# Side-chain requirements of a nanobody interface on a TerB family protein

A largely helical protein surface poses a mixed chemical problem: a binder must cover exposed nonpolar side chains while accommodating the amides and positive charges among them. The surface examined here belonged to a TerB family tellurite resistance protein from Winogradskyella. All structures and binding effects were computed, and none was measured.

Target sequence: MSEELLTRLGCLFYAIAKADNNLSFHEYFKLTEILEKHWQHIGETNIAYIKSKFNTLQENNAAAAACFNAFLEFLHQYPNLFDDEFKTLILKTANEIAYAYAKINKSELNFMARLSLEFKK

Starting nanobody: QVQLVESGGGLVQAGGSLRLSCAASGFIFAVSIDWWYRQAPGKEREWVAAILDANGFTWYADSVKGRFTISRDNAKNTVYLQMNSLKPEDTAVYYCNVVNIDDDGETSDYWGQGTQVTVSA

This is the structural model for those sequences.
């Protein structure tokens, strides 16, 4: 996996977790559990890279919409990196993040809907 | 123009069940999220459950998890809320809400007029 793909995945997962402005405490630990559950096949180094990018975005209080759009830009530029199995894994991961990090709200689910729409294009 | 018609409300004893329906008519462009909200007298409207039509992902408020089930019949363009093990605290006007998201990520938000659910002790 390229460092740029890992960075853009970090952007996506941060946007889902941040979707309203109450992203708080324990975020790194919860992301770790979700990635280790579903992403073990990419290896510990790649998982650590995604987590590092997520944490940097949180430390900088990055805007969720900008981070979501950064993932979409990468998806549009390199659509062949995202086969159906990978898209399914990404959607499953995003859904678990939505449940784990923030109270479910329209902003989070609008990102989930937008992501699903973009993956069907 | 999307129009939403709720049905299935009524009076039921605690421990009982009801099934709410929300039938949608009109065009939904790209993807939608179907929500159930409720509002008890003197309280703010709160979300109850949601379903994403694109992939069938579902979300539930903690207060209803395990008792309520949201589902969708895409052929009928209808969303359902199966409410089991009802409690007096579930007494509210229940509202269907559809958030439509177009190809540009722009949202349109449609509400039904609501259906009353009353759970007697």
């Amino acid at each position: 996996m390229s460092e740029e793909l890992l960075t853009r995945l970090g952007c996506l997962f941060y946007a889902i977790a941040k979707a309203d402005n109450n992203l708080s405490f324990h975020e790194y630990f919860k992301l770790t559990e979700i990635l280790e559950k579903h992403w073990q096949h990419i290896g510990e180094t790649n998982i650590a890279y995604i987590k590092s990018k997520f944490n940097t975005l949180q430390e900088n209080n990055a805007a969720a919409a900008a981070c979501f759009n950064a993932f979409l830009e990468f998806l549009h530029q390199y659509p062949n990196l995202f086969d159906d199995e990978f898209k399914t894994l990404i959607l499953k991961t995003a859904n678990e993040i939505a449940y784990a990090y923030a109270k479910i709200n329209k902003s989070e689910l609008n990102f989930m809907a937008r992501l699903s729409l973009e993956f069907k294009k | 123009q999307v129009q939403l018609v709720e049905s299935g409300g009524g009076l039921v004893q605690a421990g009982g069940s009801l099934r709410l329906s929300c039938a949608a008519s009109g065009f939904i462009f790209a993807v939608s999220i179907d929500w159930w909200y409720r509002q008890a007298p003197g309280k703010e409207r709160e979300w109850v459950a949601a379903i994403l039509d694109a992939n069938g992902f579902t979300w539930y408020a903690d207060s209803v998890k395990g008792r309520f089930t949201i589902s969708r019949d895409n052929a009928k363009n209808t969303v359902y809320l199966q409410m089991n093990s009802l409690k007096p605290e579930d007494t509210a006007v229940y509202y269907c809400n559809v958030v439509n998201i177009d190809d540009d990520g722009e949202t349109s938000d449609y509400w039904g007029q609501g259906t009353q659910v009353t759970v007697s002790a």

Residues were numbered sequentially along each chain, not by an antibody convention. Each mutant was compared with the parent sequence, meaning the best design at that point, and only favored mutants were carried forward.

## The CDR2 and CDR3 contacts

The first mutant combined F57L and D109Y. Binder F57 had rested against target L91, N95 and M112, and binder D109 had formed a salt bridge with target K106. The calculation strongly disfavored the pair. No reliable binding geometry emerged, so the loss of the ring could not be separated from that of the charge.

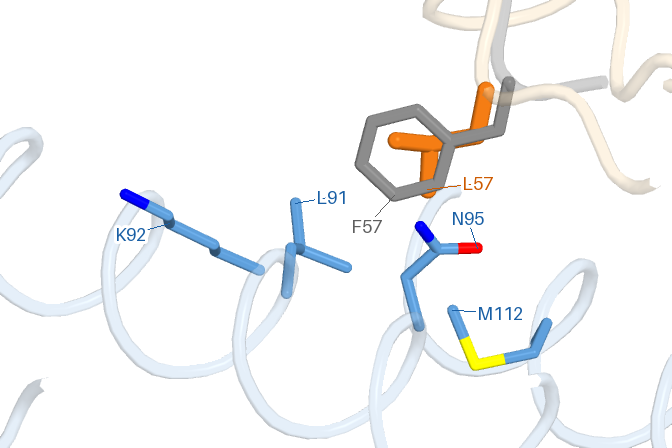
F57L near target L91, N95 and M112, with the old side chain gray, the new one orange and target residues blue. Here and below, any dashes link polar atoms that lie close in one sampled model; the text counts only contacts that most of the models share.

A54R, F57W and D104L came next. Besides the F57 patch, these involved a backbone hydrogen bond from A54 to target K120 and a marginal contact from D104 to target R114. This mutant was disfavored. Tryptophan kept the ring's partners, but the K120 bond vanished, as did one between binder N55 and target S116, suggesting that added bulk displaced CDR2.

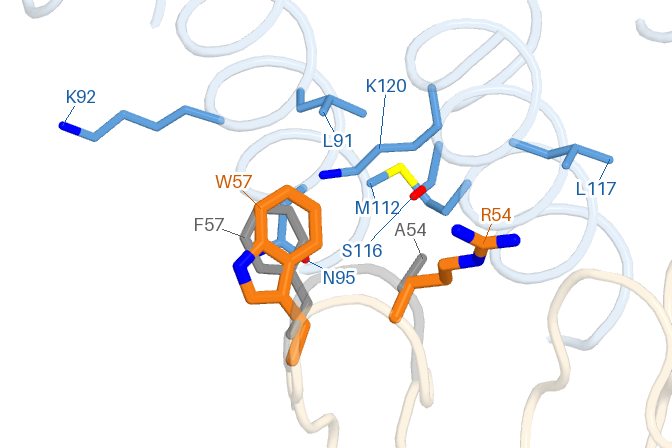
F57W and A54R with target L91, N95, M112, S116 and K120.

N55T, I101L and D103N replaced, respectively, that partner of target S116, a residue lying against target N110, and an aspartate grazing target R114, L117, E118 and K121. The calculation favored the combination, which became the parent sequence. Binder L101 settled against target A113 and R114, N103 made a backbone hydrogen bond with target K121, and L52 reached target M112. Together these gains apparently outweighed the lost bonds to target S116 and K120.

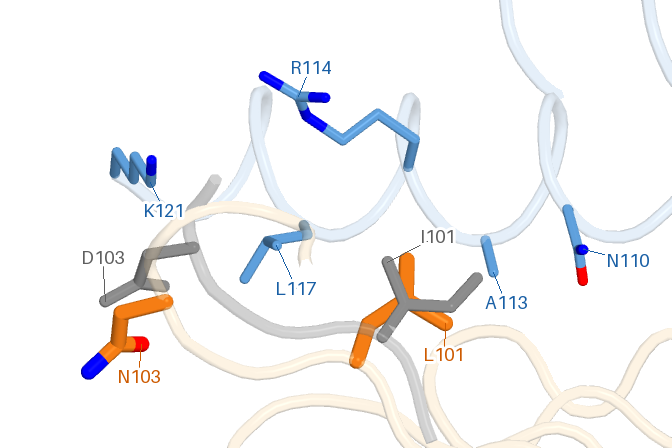
I101L and D103N with target N110, A113, R114 and K121.

Another mutant carried A50E, W59I and N97L. Binder A50 had brushed target L109, W59 had hydrogen-bonded to target N95 while covering Y99, I104 and L109, and binder N97 had bonded to target K106. The set was disfavored. The nanobody docked differently, with E50 bonding to target N95 and S116 and I59 meeting target T88, L91 and K92, perhaps because its original anchors were gone.

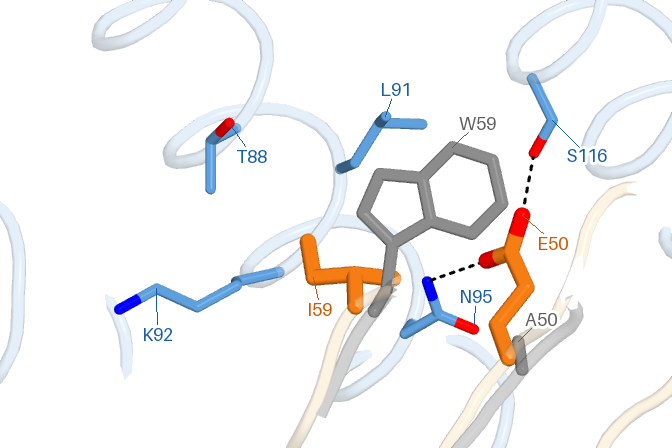
W59I and A50E near target T88, L91, K92, N95 and S116, with the old binder superimposed on the new pose.

A54S added a hydroxyl where alanine had only skimmed target S116 and K120. It was favored and retained. The serine hydrogen-bonded to S116, probably supplying the polar partner that this target residue had lost with N55T.

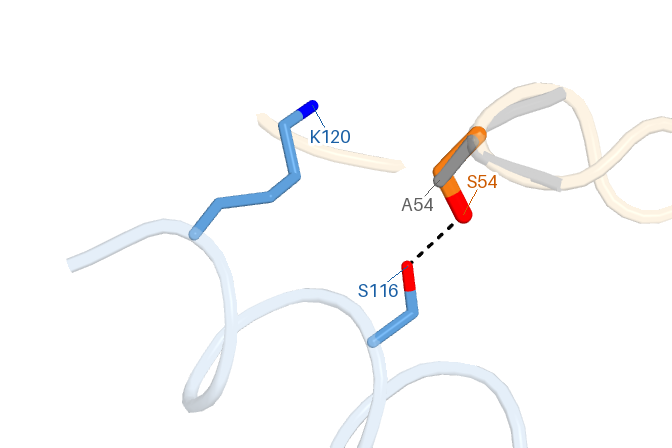
A54S beside target S116 and K120.

D109Y was then tested alone, replacing the carboxylate paired with target K106. The calculation disfavored it heavily. Tyrosine scarcely reached the lysine, which also lost its contacts with binder Y37 and N97, while binder W35 left target N105. The salt bridge therefore seemed to organize the surrounding contacts.

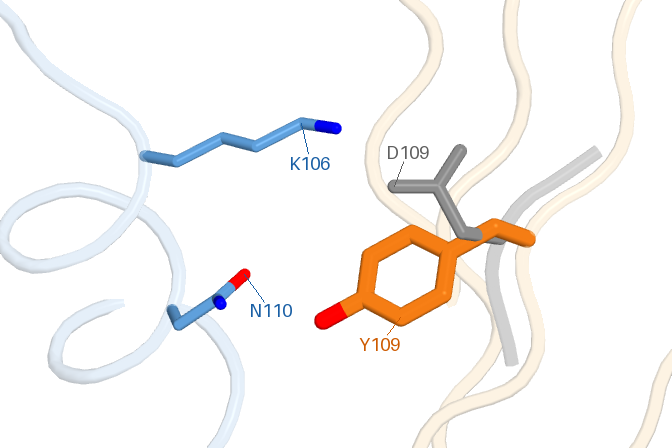
D109Y beside target K106 and N110.

## The target's last helix and the interface rim

A30G, L101I and N103D trimmed an alanine lightly touching target L117 and K120 and reverted the residues contacting target A113, R114 and K121. This mutant was disfavored. Isoleucine still packed against target N110, A113 and R114, but glycine made no lasting contact and the K121 bond disappeared, a plausible part of the cost.

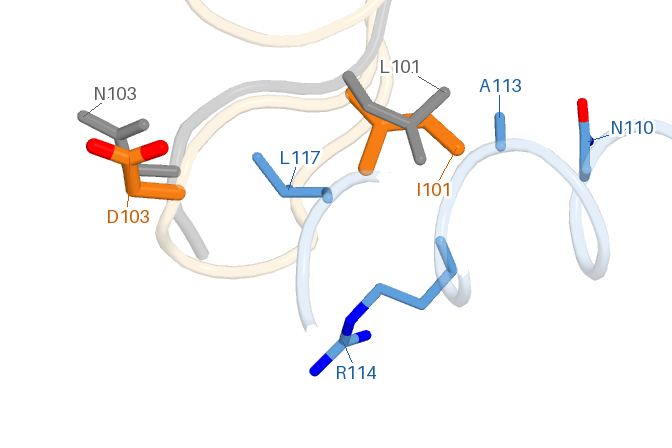
L101I and N103D with target N110, A113, R114 and L117.

V31T and L52Y altered nonpolar residues that both met target A113, with V31 also covering target L117 and L52 target M112. The pair was strongly disfavored, and no dependable complex was predicted. A buried hydroxyl, an oversized ring or both may have been responsible.

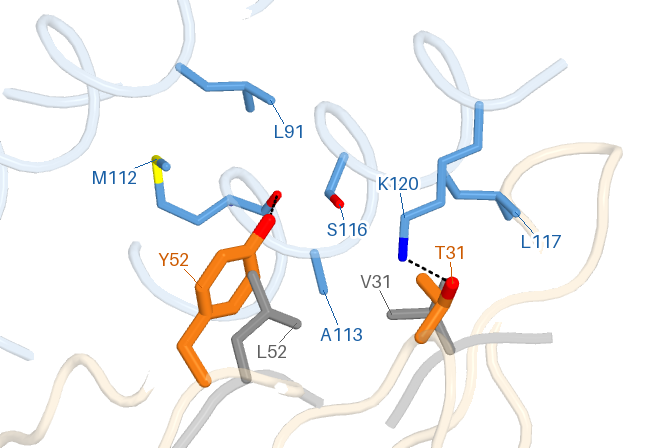
L52Y and V31T near target M112, A113 and L117.

T55D, F57K and G105S changed the ring over target L91, N95 and M112, along with faint contacts from T55 to target S116 and from G105 to target R114 and L117. The calculation sharply disfavored them and could not place the nanobody confidently. Charge on a largely nonpolar patch was one possible cause.

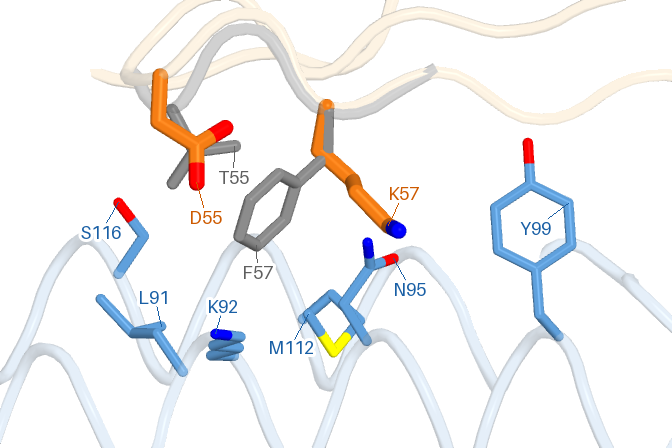
F57K and T55D near target L91, N95, M112 and S116, with the mutant superimposed on the earlier pose.

T55S and T107V exchanged threonines that had merely grazed target S116 and N110, respectively. The mutant was disfavored by a wide margin. Neither new residue held a steady contact, but such small losses did not explain so large an effect.

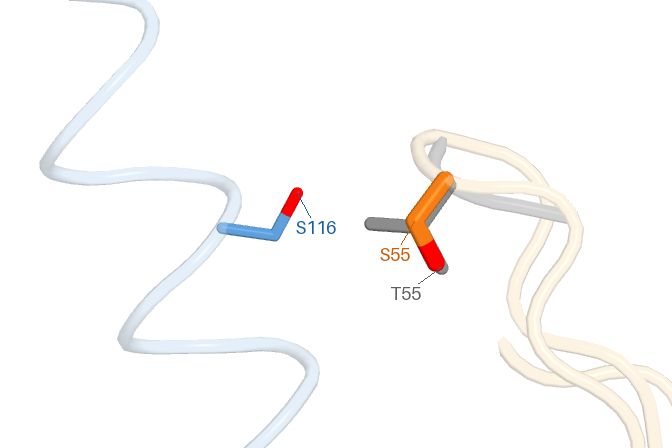
T55S beside target S116.

In T58V with T107D, the first threonine had made a backbone hydrogen bond with target Y99 and the second had skimmed target N110. The calculation disfavored these substitutions. Both contacts persisted, leaving the cause unclear.

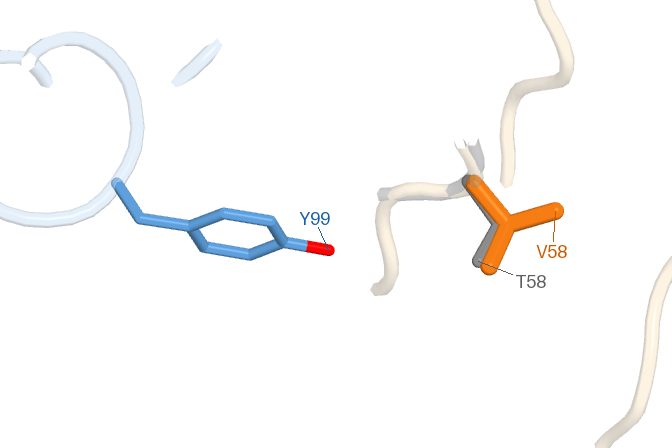
T58V beside target Y99.

I28T and L101M paired a position without stable target contact with the leucine on target A113 and R114. The mutant was favored, and both substitutions entered the parent sequence. Binder T28 remained unengaged, whereas methionine spanned target N110, A113, R114 and L117. Its longer, flexible chain probably followed the helix more closely, although it was never tested alone.

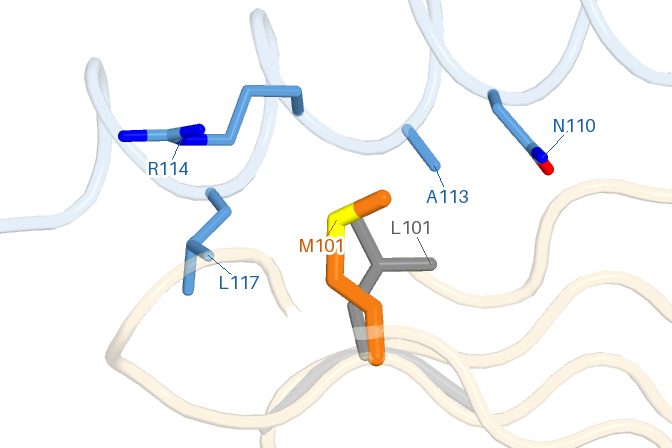
L101M with target N110, A113, R114 and L117.

## The nonpolar center

L52Y and F57H replaced the residues that shared target M112, with L52 also on target A113 and F57 on target L91 and N95. They were strongly disfavored, and no credible arrangement was found. Both mutants containing L52Y thus behaved alike, consistent with crowding, though neither isolated it.

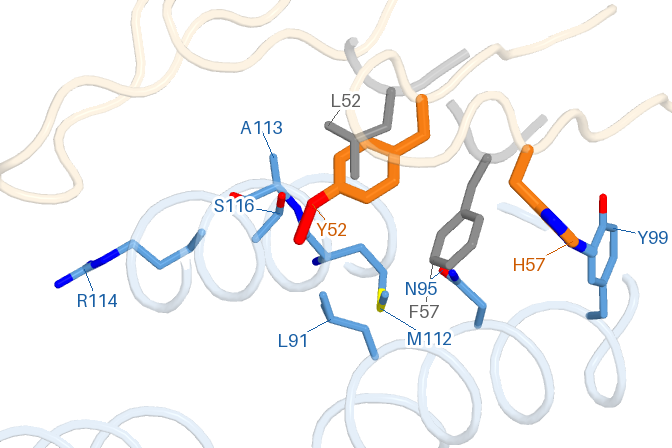
L52Y and F57H near target L91, N95, M112 and A113.

A50Q, L52F and N97T affected, in turn, a light touch on target L109, the packing on M112 and A113, and a hydrogen bond to K106. The calculation disfavored this set severely. The binding mode was uncertain; larger side chains may have crowded the helix, or threonine may have fallen short of the lysine.

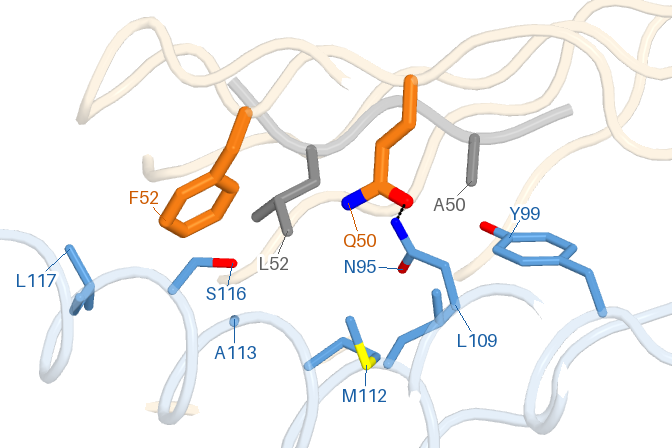
L52F and A50Q near target L109, M112 and A113.

I33Y, F57Y and T58W followed. Binder I33 had covered target L109, N110 and A113, F57 its usual patch, and T58 had made the backbone bond with target Y99. The mutant was strongly disfavored. Although Y33 gained a hydrogen bond to target N110, Y57 lost target L91 and W58 lost the Y99 bond, suggesting that the larger residues fitted poorly together.

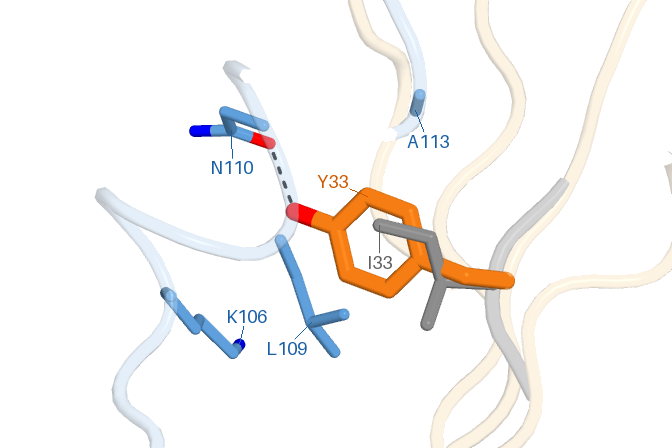
I33Y with target L109, N110 and A113.

V31I, L52Q and V99S changed the packing on target A113 and L117, on M112 and A113, and on K106, respectively. The calculation disfavored the combination. Binder I31 kept its partners, and Q52 and S99 hydrogen-bonded to target S116 and K106. However, binder S54 lost its bond to S116 and I33 left target N110. The new polar contacts apparently did not repay what they displaced.

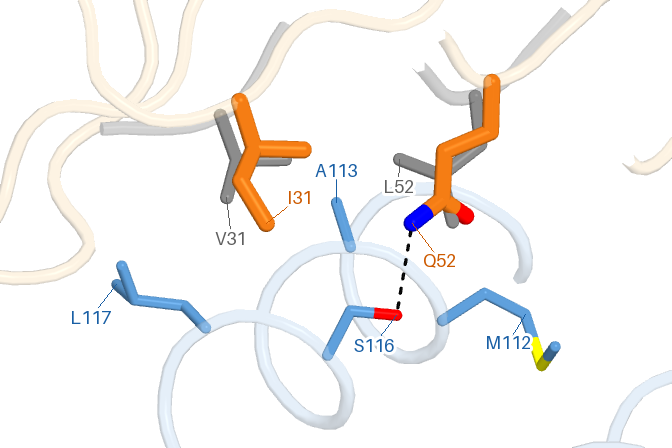
V31I and L52Q with target M112, A113, S116 and L117.

## The interface as a whole

The best design carried I28T, A54S, N55T, I101M and D103N, and the calculation strongly favored it over the starting nanobody, with a confidently modelled interface.

Final sequence: QVQLVESGGGLVQAGGSLRLSCAASGFTFAVSIDWWYRQAPGKEREWVAAILDSTGFTWYADSVKGRFTISRDNAKNTVYLQMNSLKPEDTAVYYCNVVNMDNDGETSDYWGQGTQVTVSA

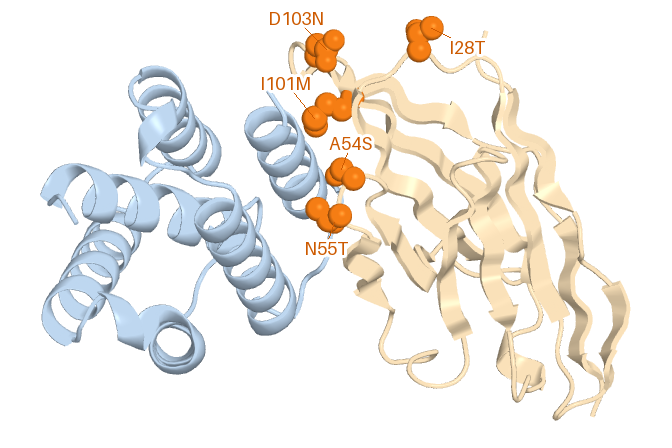
The final complex, with the target pale blue, the binder pale orange and side chains differing from the start as orange spheres.

The predictions favored a binder that covered target L109, M112, A113 and L117 with aliphatic side chains (V31, I33, L52 and M101), flanked by aromatic F57 on target L91 and M112 and W59 on target N95, Y99 and I104. Target K106 was best served by a carboxylate at binder position 109, supported by W35, Y37, N97 and V99. At the rim, the preferred design offered target S116 a small hydroxyl at position 54 and kept backbone bonds from positions 58 and 103 to target Y99 and K121.

The clearest change to avoid was loss of the salt bridge to target K106. Mutants that put rings or polar groups at binder position 52, replaced F57, or enlarged A50 while replacing N97 were also disfavored, although that evidence came entirely from combined substitutions.